Antibody Fv variants against methylglyoxal synthase

The starting design is an antibody Fv that sits on methylglyoxal synthase from Rhizobium etli, its heavy chain around a target loop and its light chain against nearby helices.

Target: MAGSKCLALIAHDQKKDDMAAFARANQELLSRWKIVATGTTGGRVLDAAPDLDVTRLKSGPLGGDQQIGALISTGEVDALIFFVDPLTPMPHDVDVKALMRLAIVYDIPMALNHATAIKLLPTLEA

Starting design: VH: QITLKESGPTLVKPTQTLTLTCTFSGFSLADNVENFSWIRQPPGKALEWLALILFLYETYNNPSLKSRLTVTKDTSKNQVVLTMTNMDPVDTATYYCARIDLDNALDYWGQGTLVTVSS VL: DIQMTQSPSSLSTSVGDRVTITCRASQGISSNLAWYQQKPGKAPKLLIYEASRLQSGVASRFSGSGSGTDFTFTISSLQPEDVATYFCQQHYDSSFTFGQGTKLEIK

Numbering is sequential along each chain. The heavy-chain loops surround target Lys58 and Leu62, while the light-chain loops reach target Asp13, Arg44 and Asp47. All structures here are predicted, and every shift in binding is computed from them rather than measured. Each design modifies the incumbent, the best so far, and is compared with it.

1. Q: What does heavy-chain p.Leu54Thr do? A: It scores below the start, which remains the incumbent. Either side chain rests against target Leu62, but contacts shift elsewhere. Light-chain Asn32 loses its hydrogen bond to target Asp13, which may outweigh the new heavy-chain contacts.

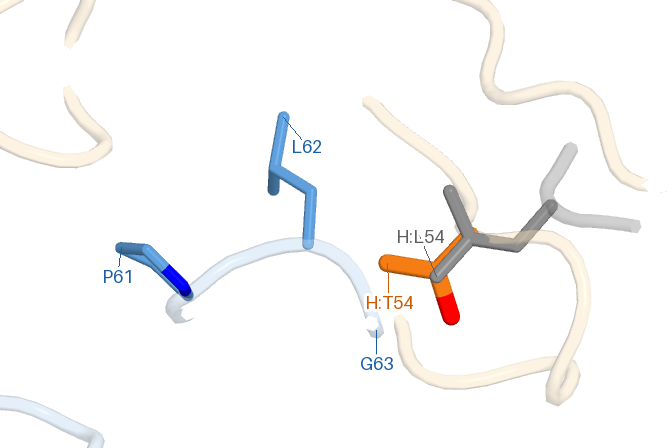
Heavy-chain p.Leu54Thr beside target Pro61, Leu62 and Gly63, with the old side chain gray, the new one orange and the target blue. The close-ups each come from a single predicted structure, whose polar contacts are dashed; the text counts only contacts that most of the models share.

2. Q: How does heavy-chain p.Val33Gln/p.Leu54Thr fare with light-chain p.Ser30Tyr? A: It scores above the start and becomes the incumbent. Heavy-chain Gln33 trades packing against target Lys58 for a hydrogen bond to target Gln67, and heavy-chain Thr54 stays against target Leu62. The larger light-chain Tyr30 reaches beyond target Asp13 to touch Gln14 and hydrogen-bond to Thr88. This design alone cannot apportion the credit.

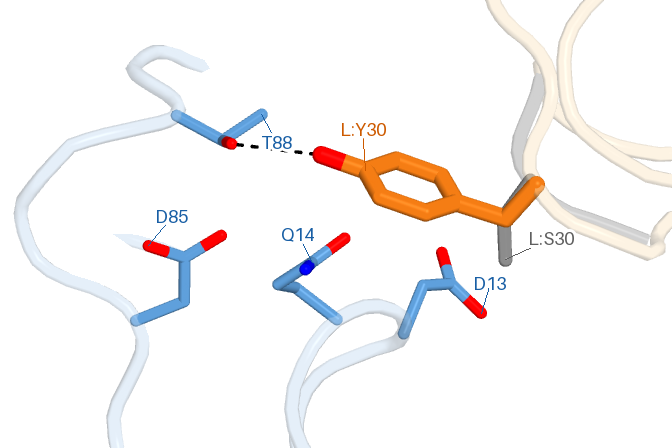
Light-chain p.Ser30Tyr with target Asp13, Gln14 and Thr88.

3. Q: What follows from heavy-chain p.Gln33Lys? A: It scores about level, and the incumbent stays. Lysine keeps the backbone hydrogen bond to target Lys58 but drops the bond to target Gln67. Either that bond matters little or new light-chain contacts compensate.

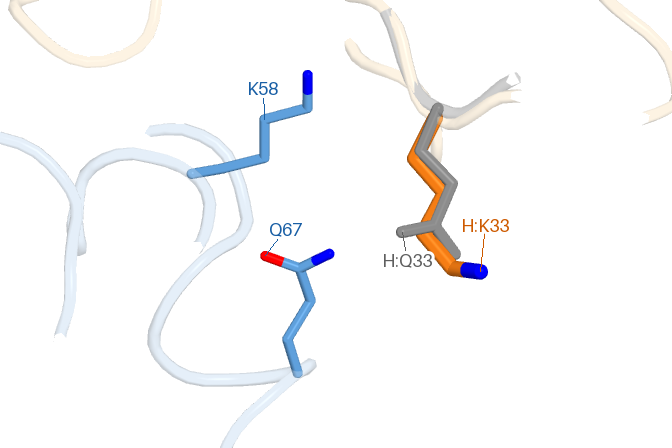
Heavy-chain p.Gln33Lys with target Lys58 and Gln67.

4. Q: What about heavy-chain p.Glu58Tyr with light-chain p.Tyr30Asp/p.Asn32Met? A: It scores far below the incumbent, with no reliable pose to inspect. Light-chain Asp30 might repel target Asp13, and methionine cannot replace asparagine's hydrogen bond to that residue, but no change is isolated.

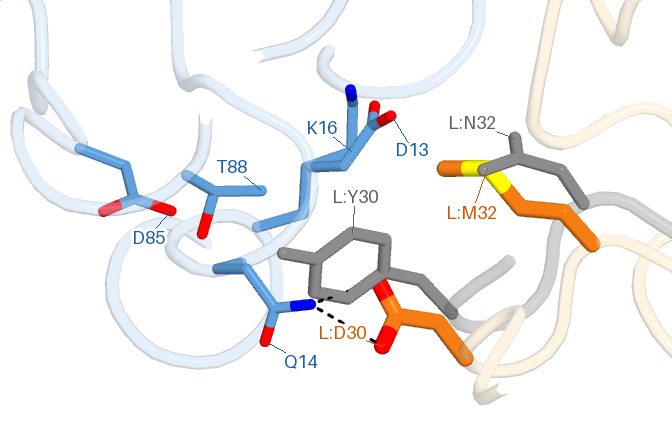
Light-chain p.Tyr30Asp/p.Asn32Met with target Asp13, Gln14 and Thr88.

5. Q: What does light-chain p.Asn32His do? A: The predicted effect is strongly negative, and the Fv's placement becomes uncertain. The incumbent's asparagine hydrogen-bonds to target Asp13, and a bulkier ring probably fits poorly where that small amide sits.

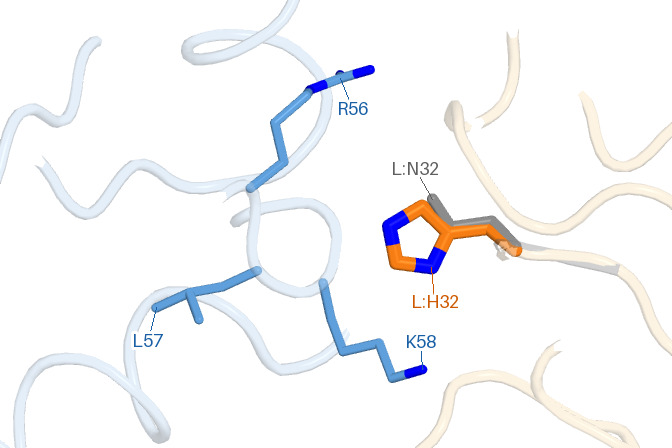
Light-chain p.Asn32His with target Arg56, Leu57 and Lys58, the old binder overlaid on the new pose.

6. Q: How does heavy-chain p.Asn104Asp fare? A: It is predicted to bind more tightly and is carried forward. Aspartate keeps the hydrogen bond to target Ser59 and adds packing against target Leu62, while heavy-chain Asp103 meets target Thr40. The similarly sized carboxylate may be the better hydrogen-bond acceptor.

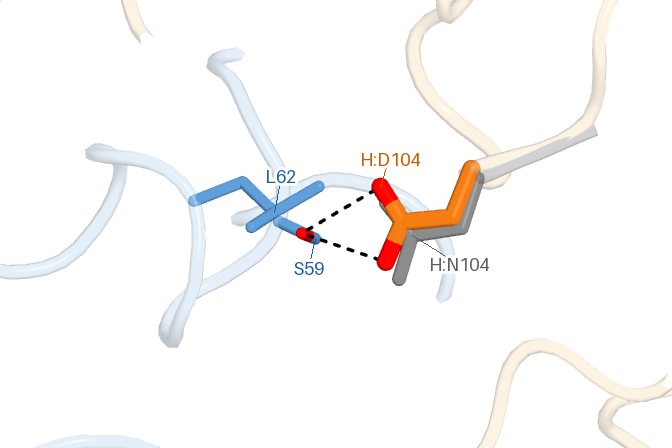
Heavy-chain p.Asn104Asp with target Ser59 and Leu62.

7. Q: What comes of light-chain p.Tyr30Leu? A: It scores below the incumbent. Leucine still lies against target Asp13 and Gln14, but the bond from light-chain Asn32 to target Asp13 disappears, along with some heavy-chain packing. The aromatic ring may help position its neighbours.

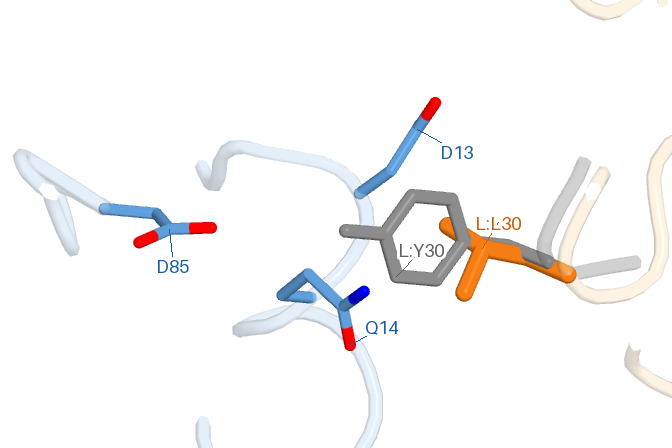
Light-chain p.Tyr30Leu with target Asp13, Gln14 and Asp85.

8. Q: What about light-chain p.Phe96Tyr? A: The predicted effect is slightly positive, and tyrosine is kept. Both rings only graze target Leu62, so the contacts do not explain the gain from the added hydroxyl.

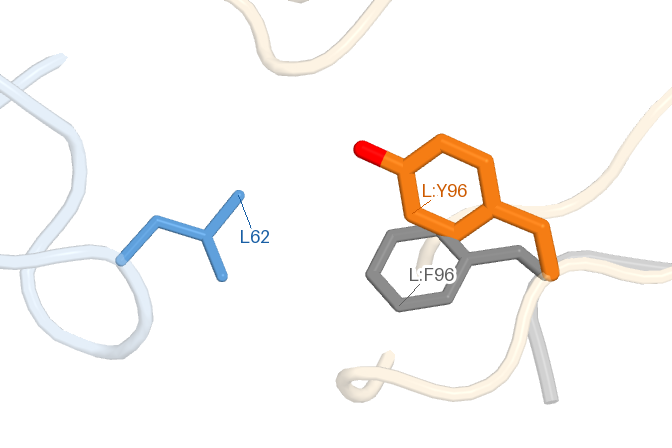
Light-chain p.Phe96Tyr with target Leu62.

9. Q: What does the reversal heavy-chain p.Thr54Leu do? A: It is predicted to bind more weakly, so threonine stays. Leucine still touches target Leu62, but heavy-chain Leu52 and Ile100 no longer do. Since design 1 favors leucine, the preference seems to depend on the surrounding sequence.

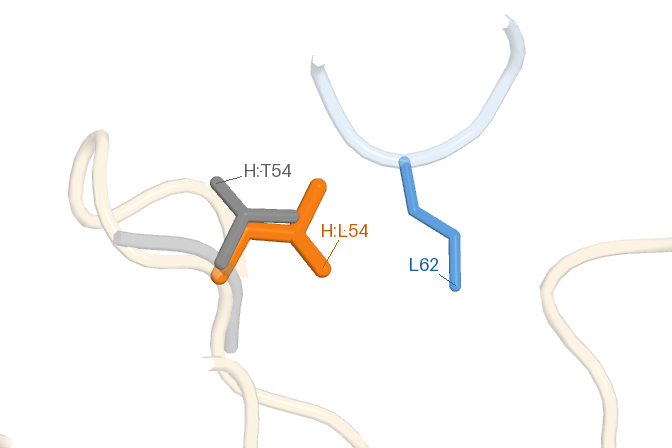
Heavy-chain p.Thr54Leu with target Leu62.

10. Q: How does heavy-chain p.Gln33Pro/p.Leu56Asn/p.Tyr57Asn fare? A: It scores below the incumbent. Proline drops the bond to target Gln67, heavy-chain Asn56 replaces packing against target Gln66 with a hydrogen bond, and heavy-chain position 57 makes no lasting contact either way. Heavy-chain Asn35 also loses its bond to the backbone of target Leu62. No single change can be blamed.

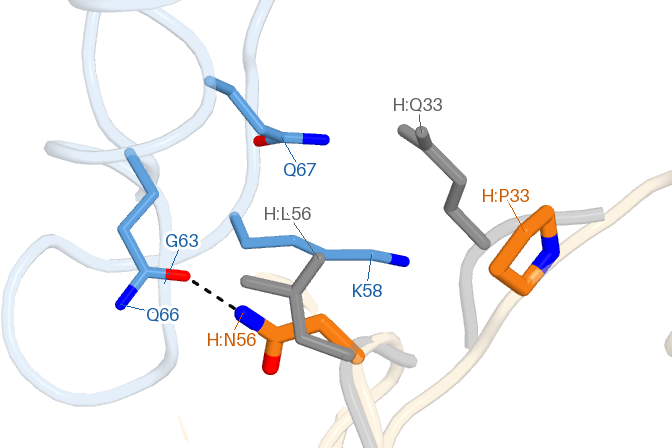
Heavy-chain p.Gln33Pro/p.Leu56Asn with target Lys58, Gln66 and Gln67.

11. Q: What follows from heavy-chain p.Gln33Pro/p.Tyr57Asp/p.Asp101Thr? A: The predicted effect is roughly neutral, and the incumbent stays. Proline retains the backbone bond to target Lys58, and the other two positions never steadily engage the target. New contacts with target Gln66, Met90 and His92 may offset the lost bond to target Gln67.

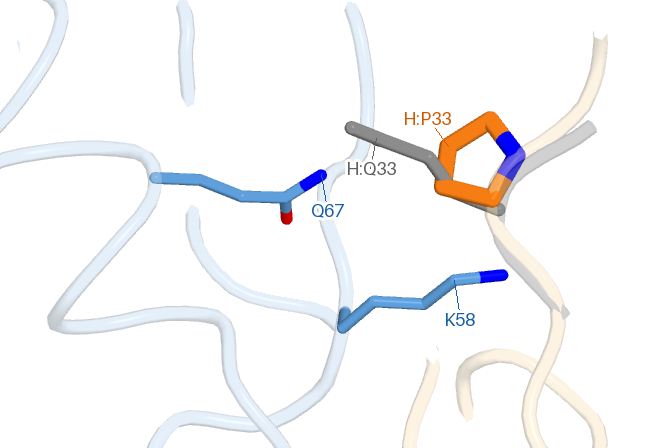
Heavy-chain p.Gln33Pro with target Lys58 and Gln67.

12. Q: What does the reversal heavy-chain p.Gln33Val do? A: The predicted effect is negative, so glutamine stays. Valine leans against target Lys58 and gives up the bond to target Gln67. Lysine loses that bond without penalty, so valine's branched shape may be the difficulty.

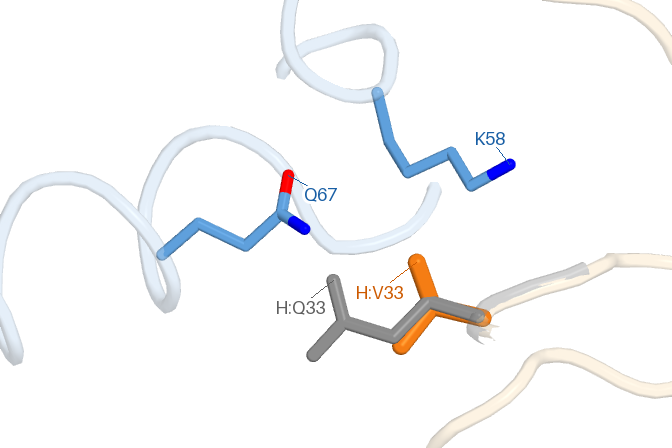
Heavy-chain p.Gln33Val with target Lys58 and Gln67.

13. Q: What about heavy-chain p.Phe55Ser/p.Asp104Thr with light-chain p.Asn32Lys? A: It scores far below the incumbent and yields no trustworthy pose. The changes remove a ring covering target Lys58, Gly63 and Gln67 and replace the hydrogen-bond partners of target Ser59 and Asp13. Any of these could contribute.

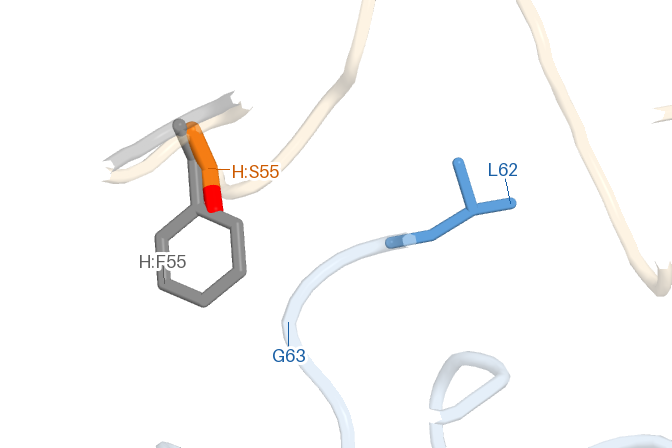
Heavy-chain p.Phe55Ser with target Leu62 and Gly63, the old binder overlaid on the new pose.

14. Q: What comes of light-chain p.Ser31Lys? A: It scores slightly above the incumbent and replaces it. Serine has no stable contact, while lysine sits near target Arg44, a like charge. The gain may be indirect: light-chain Tyr30 leaves target Gln14, settles against target Lys16 and hydrogen-bonds to target Asp17 and Arg44.

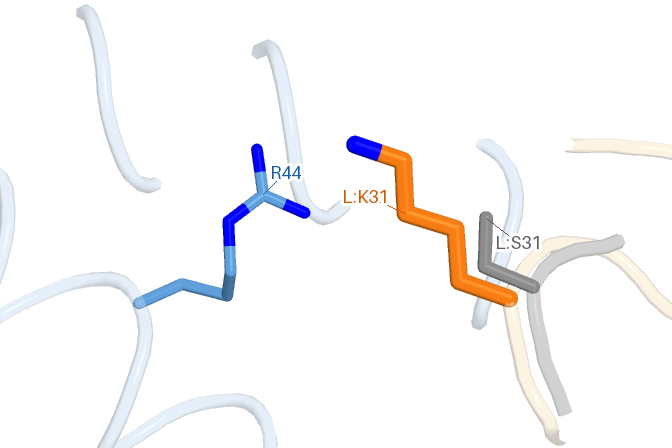
Light-chain p.Ser31Lys with target Arg44.

15. Q: How does heavy-chain p.Leu102Asp fare? A: It is predicted to bind more weakly and is set aside. Aspartate forms a salt bridge with target Lys58 but forfeits leucine's packing against target Arg56 and Lys58, whose long hydrocarbon stems seem to prefer a nonpolar partner here. Light-chain Tyr30 also loses its hold on target Lys16 and Asp17.

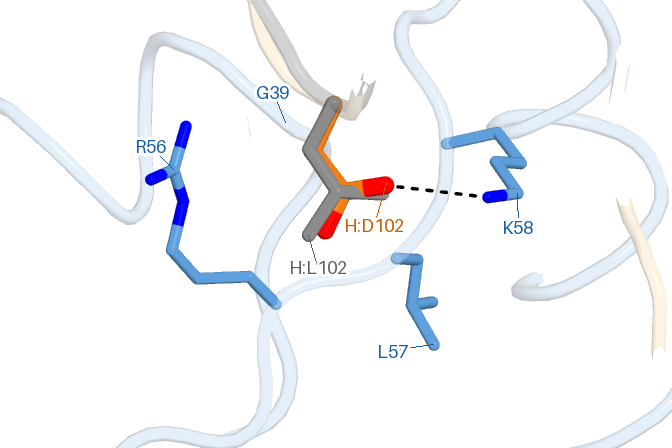
Heavy-chain p.Leu102Asp with target Arg56 and Lys58.

16. Q: What about heavy-chain p.Glu34Arg with light-chain p.Tyr30Lys/p.Arg53Tyr? A: The predicted effect is strongly negative, and no dependable pose emerges. The changes remove the salt-bridge partners of target Lys58 and Asp47, along with the ring beside target Asp13. The new arginine might also repel target Lys58, but the causes cannot be separated.

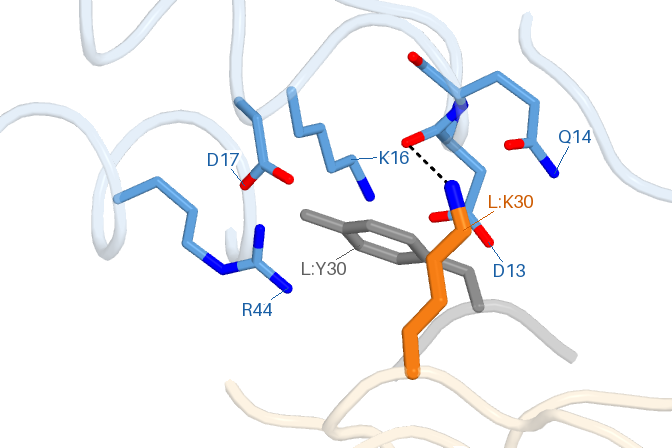
Light-chain p.Tyr30Lys with target Asp13, Lys16, Asp17 and Arg44.

17. Q: What follows from heavy-chain p.Tyr57Asp with light-chain p.Asp93Glu? A: It scores slightly above the incumbent, and both changes are kept. Heavy-chain position 57 remains without a steady partner. The longer light-chain Glu93 keeps its contact with target Pro91 and its hydrogen bond to target His92, and now also packs against that histidine. This may help despite the like charge of nearby target Asp13, though neither change is tested alone.

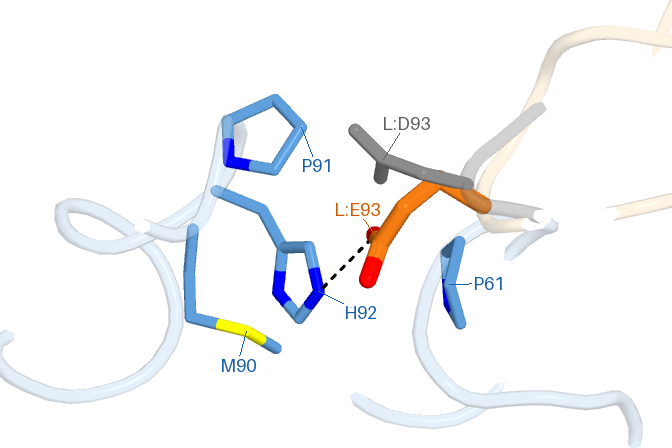
Light-chain p.Asp93Glu with target Met90, Pro91 and His92.

Design 17 is the best overall and scores far above the start, with a confidently predicted interface. It carries heavy-chain p.Val33Gln/p.Leu54Thr/p.Tyr57Asp/p.Asn104Asp and light-chain p.Ser30Tyr/p.Ser31Lys/p.Asp93Glu/p.Phe96Tyr.

Final design: VH: QITLKESGPTLVKPTQTLTLTCTFSGFSLADNQENFSWIRQPPGKALEWLALITFLDETYNNPSLKSRLTVTKDTSKNQVVLTMTNMDPVDTATYYCARIDLDDALDYWGQGTLVTVSS VL: DIQMTQSPSSLSTSVGDRVTITCRASQGIYKNLAWYQQKPGKAPKLLIYEASRLQSGVASRFSGSGSGTDFTFTISSLQPEDVATYFCQQHYESSYTFGQGTKLEIK

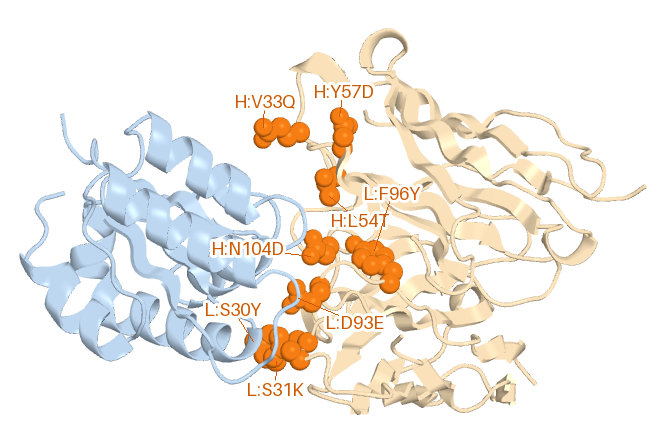
The whole final complex, target pale blue and binder pale orange, with side chains that differ from the start as orange spheres.

The predictions favor a binder that encloses target Leu62, using heavy-chain Leu52, Thr54 and Ile100 for packing and heavy-chain Asn35 to bond to its backbone. Around target Arg56 and Lys58 they favor a mixture: acids at heavy-chain 34 and 103, and nonpolar bulk at heavy-chain 55 and 102. Aspartate at heavy-chain 104 suits target Ser59. At heavy-chain 33, glutamine and lysine score alike, and valine lower.

On the light chain, the predictions favor a small amide at 32 for target Asp13 and tyrosine at 30 for the adjoining helix, with slight gains from light-chain Lys31 and Tyr96. They argue against histidine at light-chain 32, trading the packing of heavy-chain Leu102 for a salt bridge, and removing several established polar contacts at once.